A histidine on a strand, with a helix and several loops beside it, marks this binding site on PTS sugar transporter subunit IIA from Acidobacteriota. The target sequence may represent one domain of the protein.

Target: MDLASLAKPQLIFSDVEAKSRDGALRTLTERICRVLGLSDPDAVLSALQEREELGSTAVGGGMAIPHGRIRGLRDIVLAVAVSKRGVDYGADDGVPVRFFFVLLSPRESAGRHLKALAAISEWVSSGGRERLRRVSKAQEIYELLCANGRV

Starting design: MTRLERNLEEAYIAGLEYIVEQARKVAGDPDITFDEQDQVFVDAMEIARKRVEKAFEDYRRANQ

In silico complex, binder last:
């Protein structure tokens, strides 16, 4: 599984801003549910919040990987978001989070859920974070994600 | 990049690589429940975050 297969241009948001983690999760949820036509944004938000309570998904360097399993979801959803100002997310390095990789999965997607989370983490660790700092537009981000399996 | 900035960057990378390693070990294992697989990822992220926290504490002290 690679990010190119998960990436959707309509799920890349280059203009997300929020004052807090909770505000960011709420904004991301609203954007994703609007694009996908999901009828229960509160359930999506609750799943993301419940995961954060187990331990922050901020991995440092301005990156976070919010994720959760969603009842009734039919397929894995990857959304990528950028905050130009950065969000006070409470990260352990004190750095505001500017880049969000949001993963929503069906409850019955066990192996695929973790494989997708691993693919995100690997993309970020393999130079993705540095490449993201050099772009600002959703189309540019989409092109970076689509390039990640073509060597 | 300074040595301390490089060390912090290396902590970010090492943490993420650890997460990948742990997730791949259990992903789709039929002998492990969905909740157990998810907990492996939660625990791996906590370890990765602690590595970052330690490197950042060292960075902060050096810049005081």
């Amino acid at each position: 599984m690679d990010l190119a297969s998960l990436a959707k241009p309509q799920l890349i948001f280059s203009d997300v801003e929020a004052k807090s983690r909770d505000g960011a999760l709420r904004t991301l949820t609203e954007r994703i549910c609007r694009v996908l036509g999901l009828s229960d944004p509160d359930a999506v938000l609750s799943a993301l919040q419940e995961r954060e309570e187990l331990g922050s998904t901020a991995v440092g360097g301005g990156m976070a990987i919010p994720h959760g399993r969603i009842r009734g979801l039919r397929d894995i959803v990857l959304a990528v978001a950028v905050s130009k100002r950065g969000v006070d997310y409470g990260a352990d390095d004190g750095v505001p989070v500017r880049f969000f990789f949001v993963l929503l999965s069906p409850r019955e997607s066990a192996g695929r859920h973790l494989k997708a989370l691993a693919a995100i983490s690997e993309w970020v660790s393999s130079g993705g974070r540095e490449r993201l700092r050099r772009v600002s537009k959703a189309q540019e981000i989409y092109e970076l994600l689509c390039a990640n399996g073509r060597v | 990049m300074t040595r301390l900035e490089r060390n912090l960057e290396e902590a970010y990378i090492a943490g993420l690589e650890y997460i990948v390693e742990q997730a791949r070990k259990v992903a789709g294992d039929p002998d492990i429940t969905f909740d157990e697989q998810d907990q492996v990822f939660v625990d791996a992220m906590e370890i990765a975050r602690k590595r970052v926290e330690k490197a950042f504490e060292d960075y902060r002290r050096a810049n005081q």

That histidine is the target's His67, and facing it is a 64-residue minibinder with two helices joined by a loop. Every structure here is a computer model, and every effect on binding is predicted from those models rather than measured. Each mutant is made from, and compared with, the best design so far, called the incumbent. All substitutions are in the binder.

## Mutant 1: F56Y

Problem: What does F56Y, adding a hydroxyl to a ring in helix 2, do?

Solution: The ranking is essentially unchanged, and the starting design stays. Tyr56 rests against the target's Asp93 just as Phe56 does, and the hydroxyl finds no new partner.

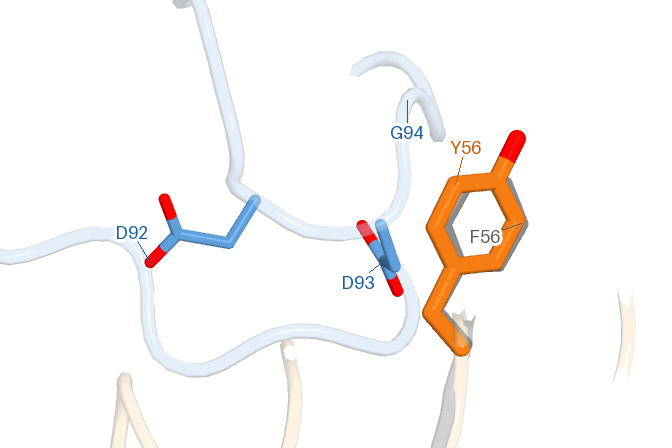
F56Y near target Asp92, Asp93 and Gly94, with the old side chain gray, the new one orange and target residues blue. Here and below, any dashes link polar atoms that lie close in one sampled model; some don't hold up in repeat predictions, and the text doesn't count them.

## Mutant 2: D38W

Problem: How does tryptophan fare in helix 2, with D38W?

Solution: It is predicted to bind far more weakly. Asp38 forms a salt bridge with the target's Arg69, whereas the mutant cannot be placed reliably. Tryptophan removes the charge and adds considerable bulk, and either could be responsible.

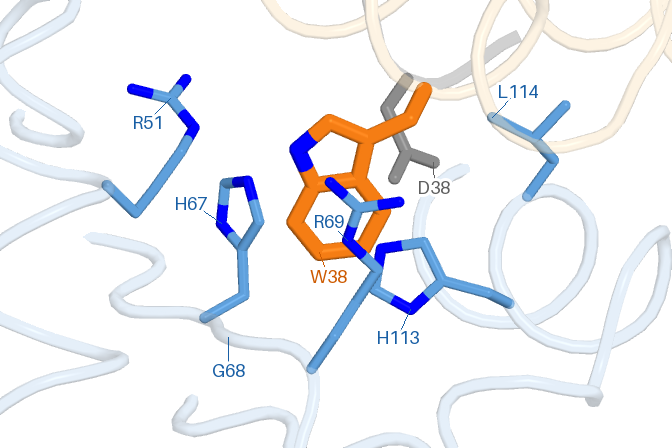
D38W with target Arg51, His67, Arg69 and His113.

## Mutant 3: Q37E

Problem: Next door, what happens when Q37E turns an amide into an acid?

Solution: The mutant ranks worse. Glu37 keeps Gln37's contact with the target's Leu114, adding a salt bridge to Arg69 and a hydrogen bond to the Gly111 backbone. The binder's Phe41 also reaches Leu114. These gains do not explain the loss, though taking water away from a charged group may cost more than they repay.

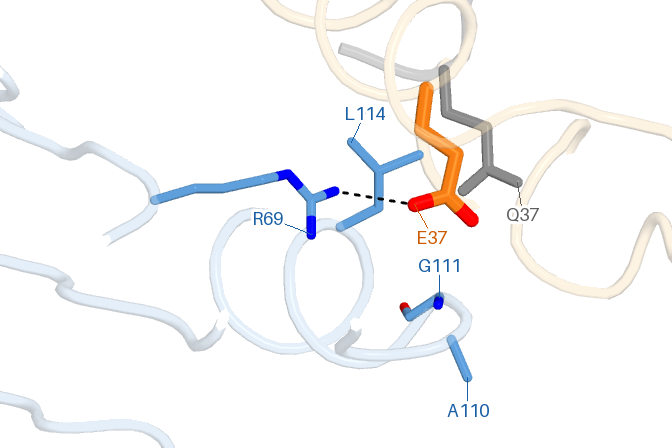
Q37E with target Arg69, Ala110, Gly111 and Leu114.

## Mutant 4: D35E

Problem: Does it matter if D35E lengthens an acid in helix 2 by one carbon?

Solution: Yes, this is a predicted gain, and D35E enters the incumbent. Asp35 has no consistent target partner, while Glu35 just brushes the target's Arg107. The longer reach may bring negative charge closer to that arginine, but so light a contact is thin evidence.

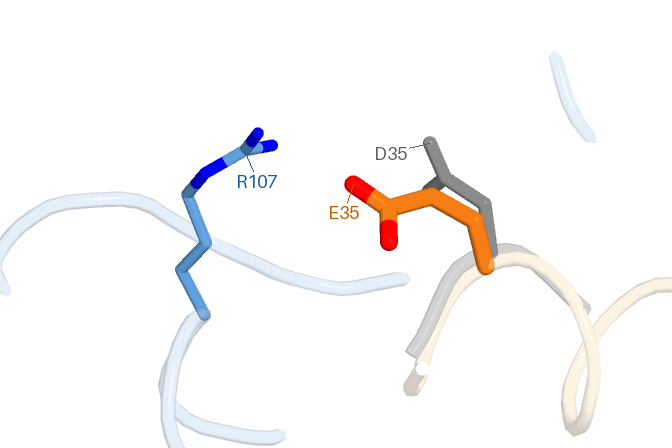
D35E beside target Arg107.

## Mutant 5: F56Y

Problem: How does F56Y fare now that the binder carries Glu35?

Solution: This time it ranks worse. Either ring still lies against the target's Asp93, so the contacts do not explain the difference. Across both backgrounds, tyrosine offers no predicted advantage.

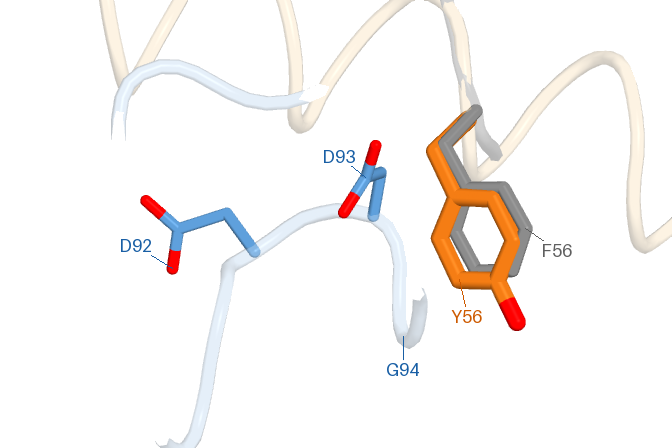
F56Y on the Glu35 background, near target Asp92, Asp93 and Gly94.

## Mutant 6: A27G

Problem: What follows when A27G removes a methyl group from the connecting loop?

Solution: A large predicted loss follows. Ala27 leans on the target's Lys115; Gly27 hydrogen bonds to it through the backbone, and the binder shifts. The binder's Tyr12 loses target Gly61 and Arg129, gains Val59, and moves its hydrogen bond with Asp93 to that residue's backbone. The binder's Ile13 meets target Ser125. This rearrangement seems unfavorable in the present background.

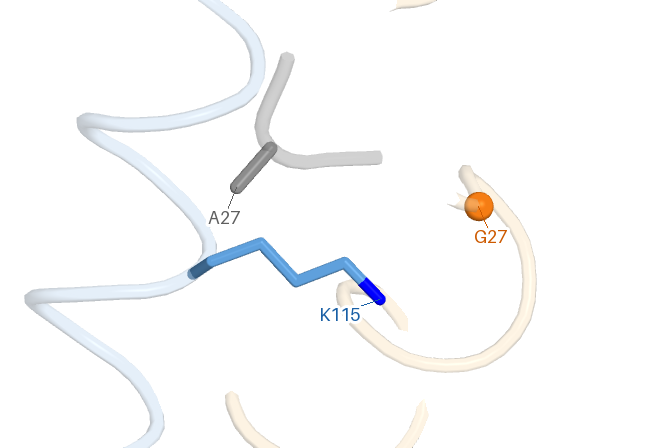
A27G beside target Lys115, with the old binder laid onto the new pose.

## Mutant 7: R49E

Problem: What does reversing a charge in helix 2 with R49E do?

Solution: It is expected to hurt badly. Arg49 lies against the target's Ser56 and Asp92, forming a salt bridge with the latter. With Glu49, no dependable binding position emerges, plausibly because an acid now faces an acidic loop.

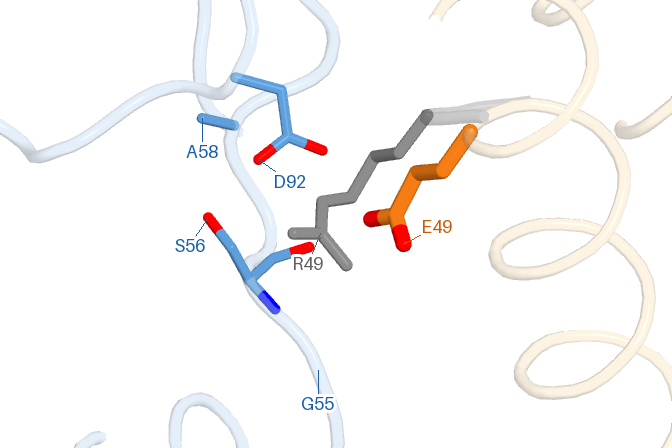
R49E with target Gly55, Ser56, Ala58 and Asp92.

## Mutant 8: D38Y

Problem: How does D38Y, a ring that carries a hydroxyl, compare with the incumbent?

Solution: It ranks far worse. Tyr38 gives up the salt bridge to the target's Arg69, which the binder's Glu35 takes over. It hydrogen bonds to target Arg51 and His67 and presses against His67 and His113. Meanwhile the binder's Val20, Gln37 and Phe41 lose target Ala118, Leu114 and His67, respectively. Together with D38W, this suggests that a large ring here crowds out other contacts.

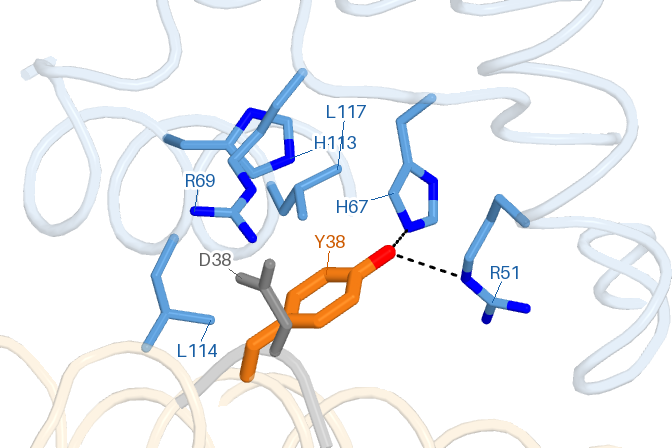
D38Y among target Arg51, His67, Arg69 and His113.

## Mutant 9: V52I

Problem: Is one extra carbon in helix 2, from V52I, enough to matter?

Solution: It is: the mutant is predicted to bind much more weakly. Val52 sits against the target's Asp93, whereas Ile52 only grazes Val59, Gly60 and Asp93. Far away, the binder's Ala23 loses target Leu114. The larger side chain may keep the helices from seating properly.

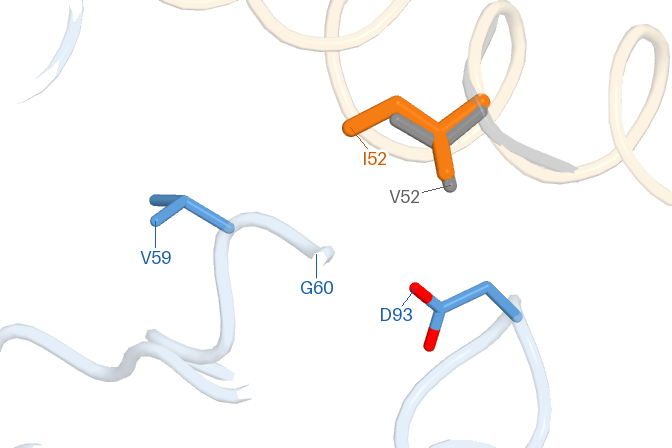
V52I with target Val59, Gly60 and Asp93.

## Mutant 10: V42R

Problem: What comes of V42R, which puts a long, positive side chain midway along helix 2?

Solution: The result is a predicted loss. Arg42 touches the target's Arg51 and Leu54, as Val42 does, but the binder's Ala23 loses target Leu114 and Asp38 no longer nestles against Arg69. Positive charge beside an arginine and a leucine probably fits less well than a small hydrophobic group.

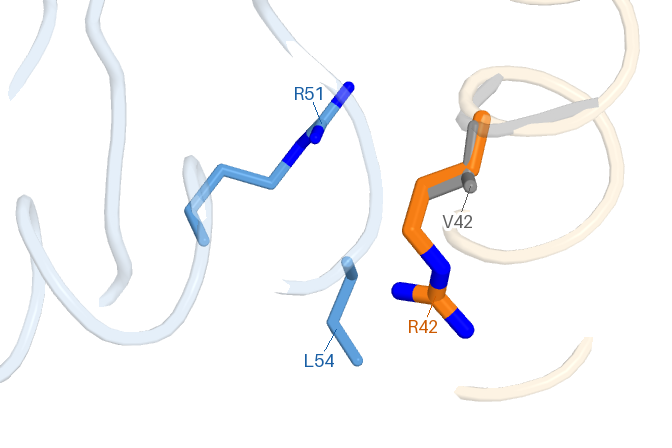
V42R with target Arg51 and Leu54.

## Mutant 11: F56Q

Problem: What if F56Q exchanges the ring for an amide?

Solution: The mutant ranks far worse. Phe56 covers the target's Asp93, but with Gln56 the complex has no trustworthy arrangement. A flexible polar chain presumably cannot replace the ring's broad surface.

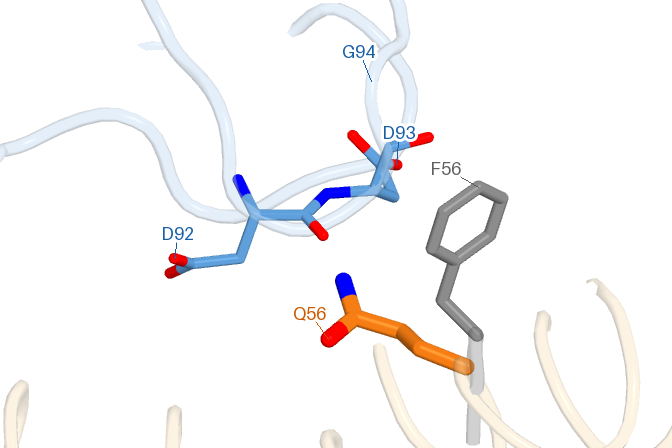
F56Q near target Asp92, Asp93 and Gly94, with the mutant laid onto the earlier design's pose.

## Mutant 12: E17Q

Problem: Does neutralizing an acid in helix 1 with E17Q change anything?

Solution: Predicted binding stays about level, so Glu17 remains. Both side chains merely skim the target's Ser125, which suggests that charge matters little at this edge.

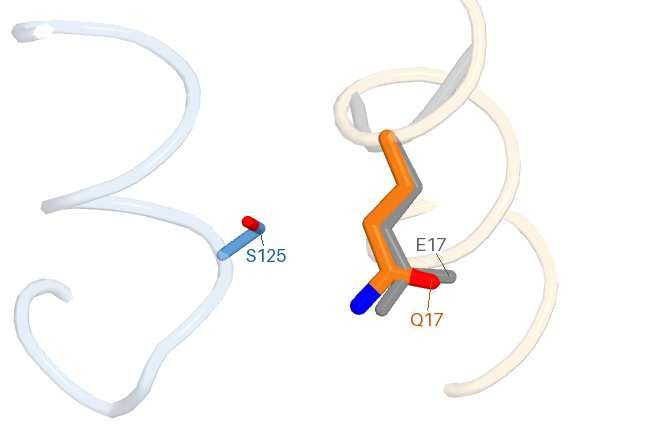
E17Q beside target Ser125.

## Mutant 13: F56K

Problem: How does a positive charge fare in place of the ring, with F56K?

Solution: It brings a large predicted loss. Lys56 keeps contact with the target's Asp93 and hydrogen bonds to its backbone, but forms no salt bridge. Placing a base near an acid does not ensure that they pair.

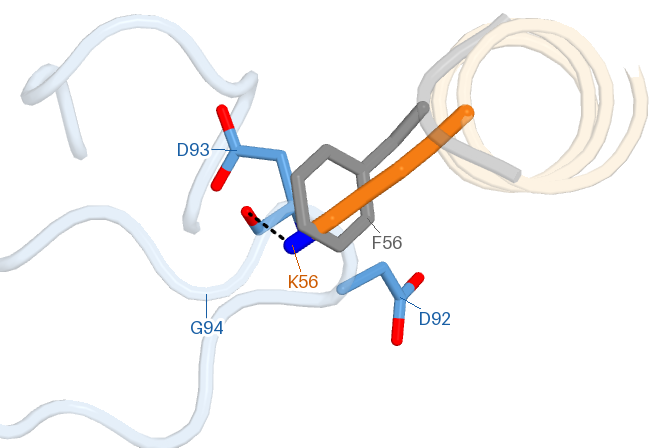
F56K near target Asp92, Asp93 and Gly94.

## Mutant 14: A27F/R49Q

Problem: What is the joint effect of A27F/R49Q, in the loop and helix 2?

Solution: The pair is predicted to bind more weakly. Phe27 extends Ala27's contact with the target's Lys115 to Leu114 and Ala118. Gln49 abandons the salt bridge to target Asp92 and hydrogen bonds to the backbones of Ser56 and Ala58. The lost charge pairing could be the cost, but neither substitution is tested alone.

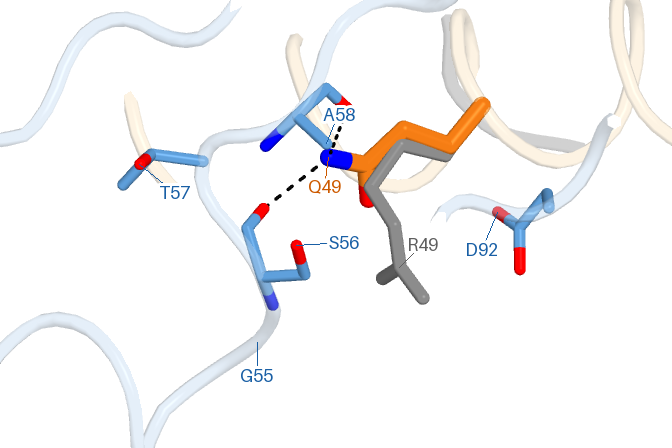
R49Q with target Ser56, Thr57, Ala58 and Asp92.

## Mutant 15: E9Y

Problem: Early in helix 1, what does E9Y do?

Solution: It is expected to hurt greatly. Glu9 forms a salt bridge with the target's Arg129, although it also lies near the like-charged Glu130. The tyrosine mutant cannot be positioned with confidence, so the acid's attraction may outweigh its repulsion.

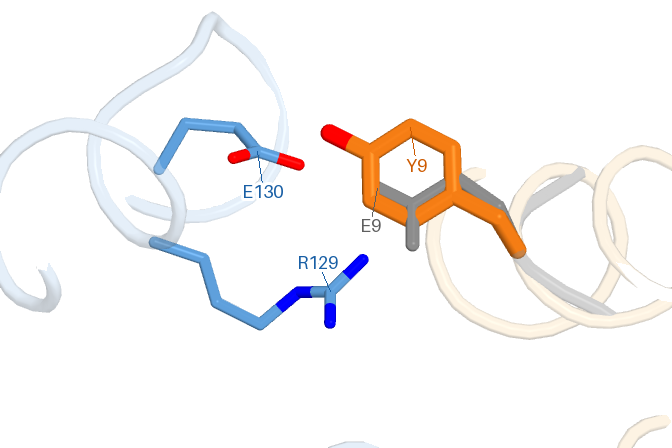
E9Y near target Arg129 and Glu130, with the mutant laid onto the earlier design's pose.

## Mutant 16: V20K/F41H

Problem: How does V20K/F41H fare, making one position on each helix more polar?

Solution: It ranks far worse. Val20 fits against the target's Ala118, Ser121 and Glu122, and Phe41 against His67, Leu114 and Leu117. The mutant yields no reliable complex. Losing hydrophobic surface at the center is a likely cause, though the blame cannot be divided.

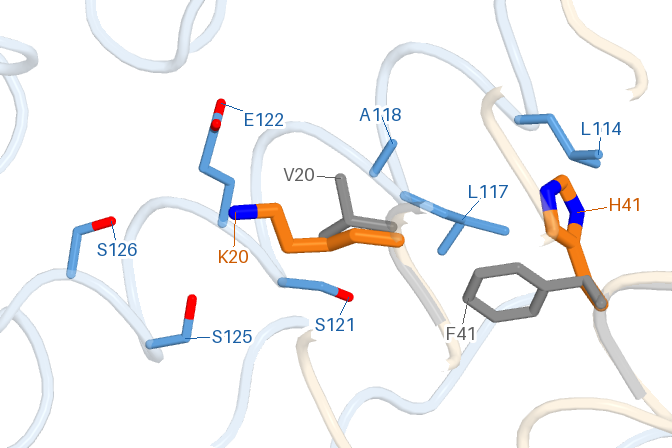
V20K/F41H near target Leu114, Leu117, Ala118, Ser121 and Glu122, with the mutant laid onto the earlier design's pose.

## Mutant 17: F56H

Problem: What about a smaller, polar ring, through F56H?

Solution: The mutant is predicted to bind far more weakly. His56 keeps the contact with the target's Asp93, hydrogen bonds to its backbone and reaches Val95, but the binder's Tyr12 no longer rests on Asp93. Taken together, the substitutions here suggest that a large, nonpolar ring matters more than added hydrogen bonds.

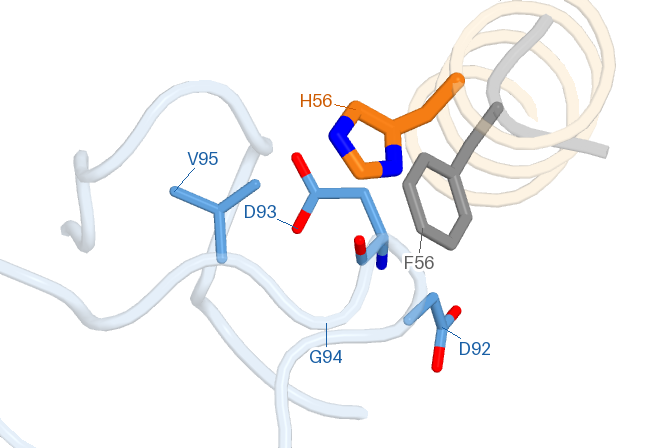
F56H with target Asp92, Asp93, Gly94 and Val95.

## Mutant 18: A27G/Q37A

Problem: What happens when A27G/Q37A trims both the loop and helix 2?

Solution: The pair ranks better and joins Glu35 in the incumbent. Gly27 now only grazes the target's Lys115, and Ala37 trades Gln37's firm contact with Leu114 for light ones with Ala110, His113 and Leu114. The binder shifts, bringing its Ile19 against target Leu117, Ala118 and Ser121. The binder's Tyr12 loses its hydrogen bond to target Asp93, and Asp38 loses Arg69, salt bridge included.

Because A27G alone is a large predicted loss, its effect appears to depend on position 37. Smaller side chains may allow a different seating, but Q37A is never tested alone.

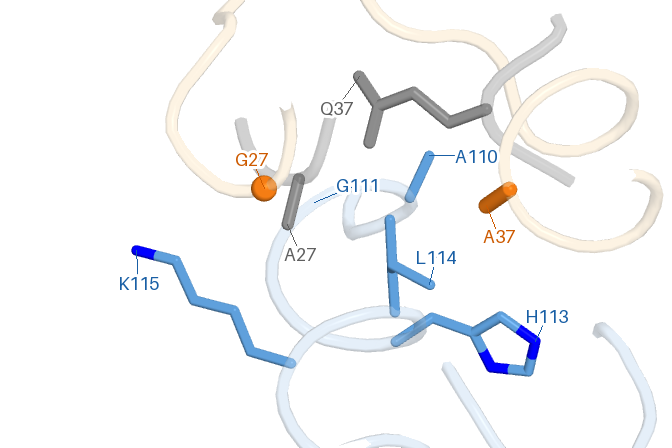
A27G/Q37A with target Ala110, His113, Leu114 and Lys115.

## Mutant 19: A44G

Problem: What does removing a methyl group within helix 2, through A44G, do?

Solution: It is expected to help, and the mutant becomes the incumbent. Neither Ala44 nor Gly44 holds a steady target contact. The binder's Ile19 loses target Leu117 and Ala118, and Arg49 no longer lies against Asp92. These changes do not explain the gain, especially as glycine usually destabilizes helices.

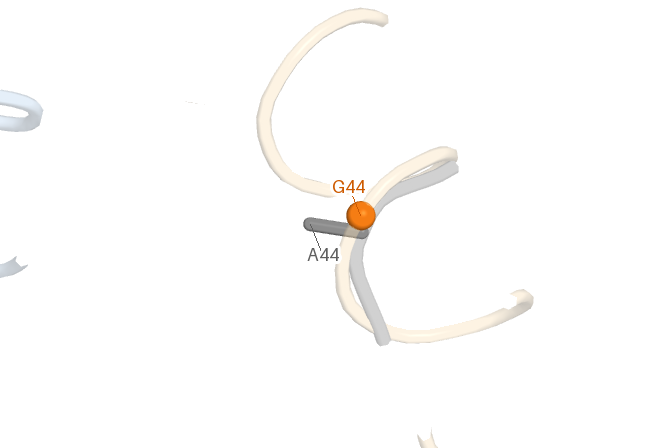
A44G, with no target residue close enough to be drawn.

## What the target wants

The best design overall carries A27G/D35E/Q37A/A44G. It ranks far better than the starting design, and its interface is predicted with confidence.

Final design: MTRLERNLEEAYIAGLEYIVEQARKVGGDPDITFEEADQVFVDGMEIARKRVEKAFEDYRRANQ

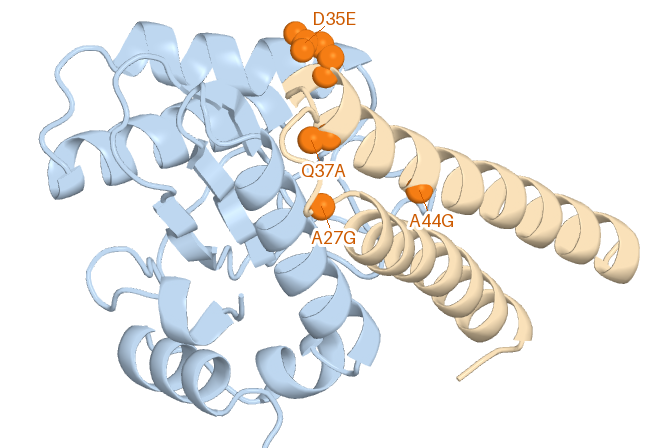
The final complex, with the target pale blue, the binder pale orange and side chains that differ from the start as orange spheres.

The predictions favor a hydrophobic center. On binder helix 1, Leu16, Ile19, Val20 and Ala23 line the target helix from Leu114 to Ser125, while Tyr12 covers target Val59, Gly60 and Asp93, hydrogen bonding to the Asp93 backbone. On helix 2, Phe41 lies against target Thr57, Val59, Ile65, His67 and Leu117, and Phe34 fits among Arg69, His113 and the stretch around Arg107. Several of these positions are never varied, so their importance is inferred from contacts alone.

Around that center, the models favor acids facing the target's basic residues. The binder's Glu35 finally pairs with target Arg69, and Asp38 touches Arg51 and hydrogen bonds to His113. They also favor compact valines at binder positions 42 and 52, phenylalanine at 56 against target Asp93, the small pair Gly27 and Ala37 together, and glycine at 44. Glu9 and Arg49 fare better than the replacements tried, although their salt bridges are not part of the final interface.

The predictions argue against large rings at binder position 38, acids at 37 or 49, arginine at 42, isoleucine at 52, tyrosine at 9, polar replacements at 56, and making 20 and 41 polar together. On this surface, a new hydrogen bond or salt bridge is no assurance of tighter predicted binding, and the fit of both helices appears to count for more.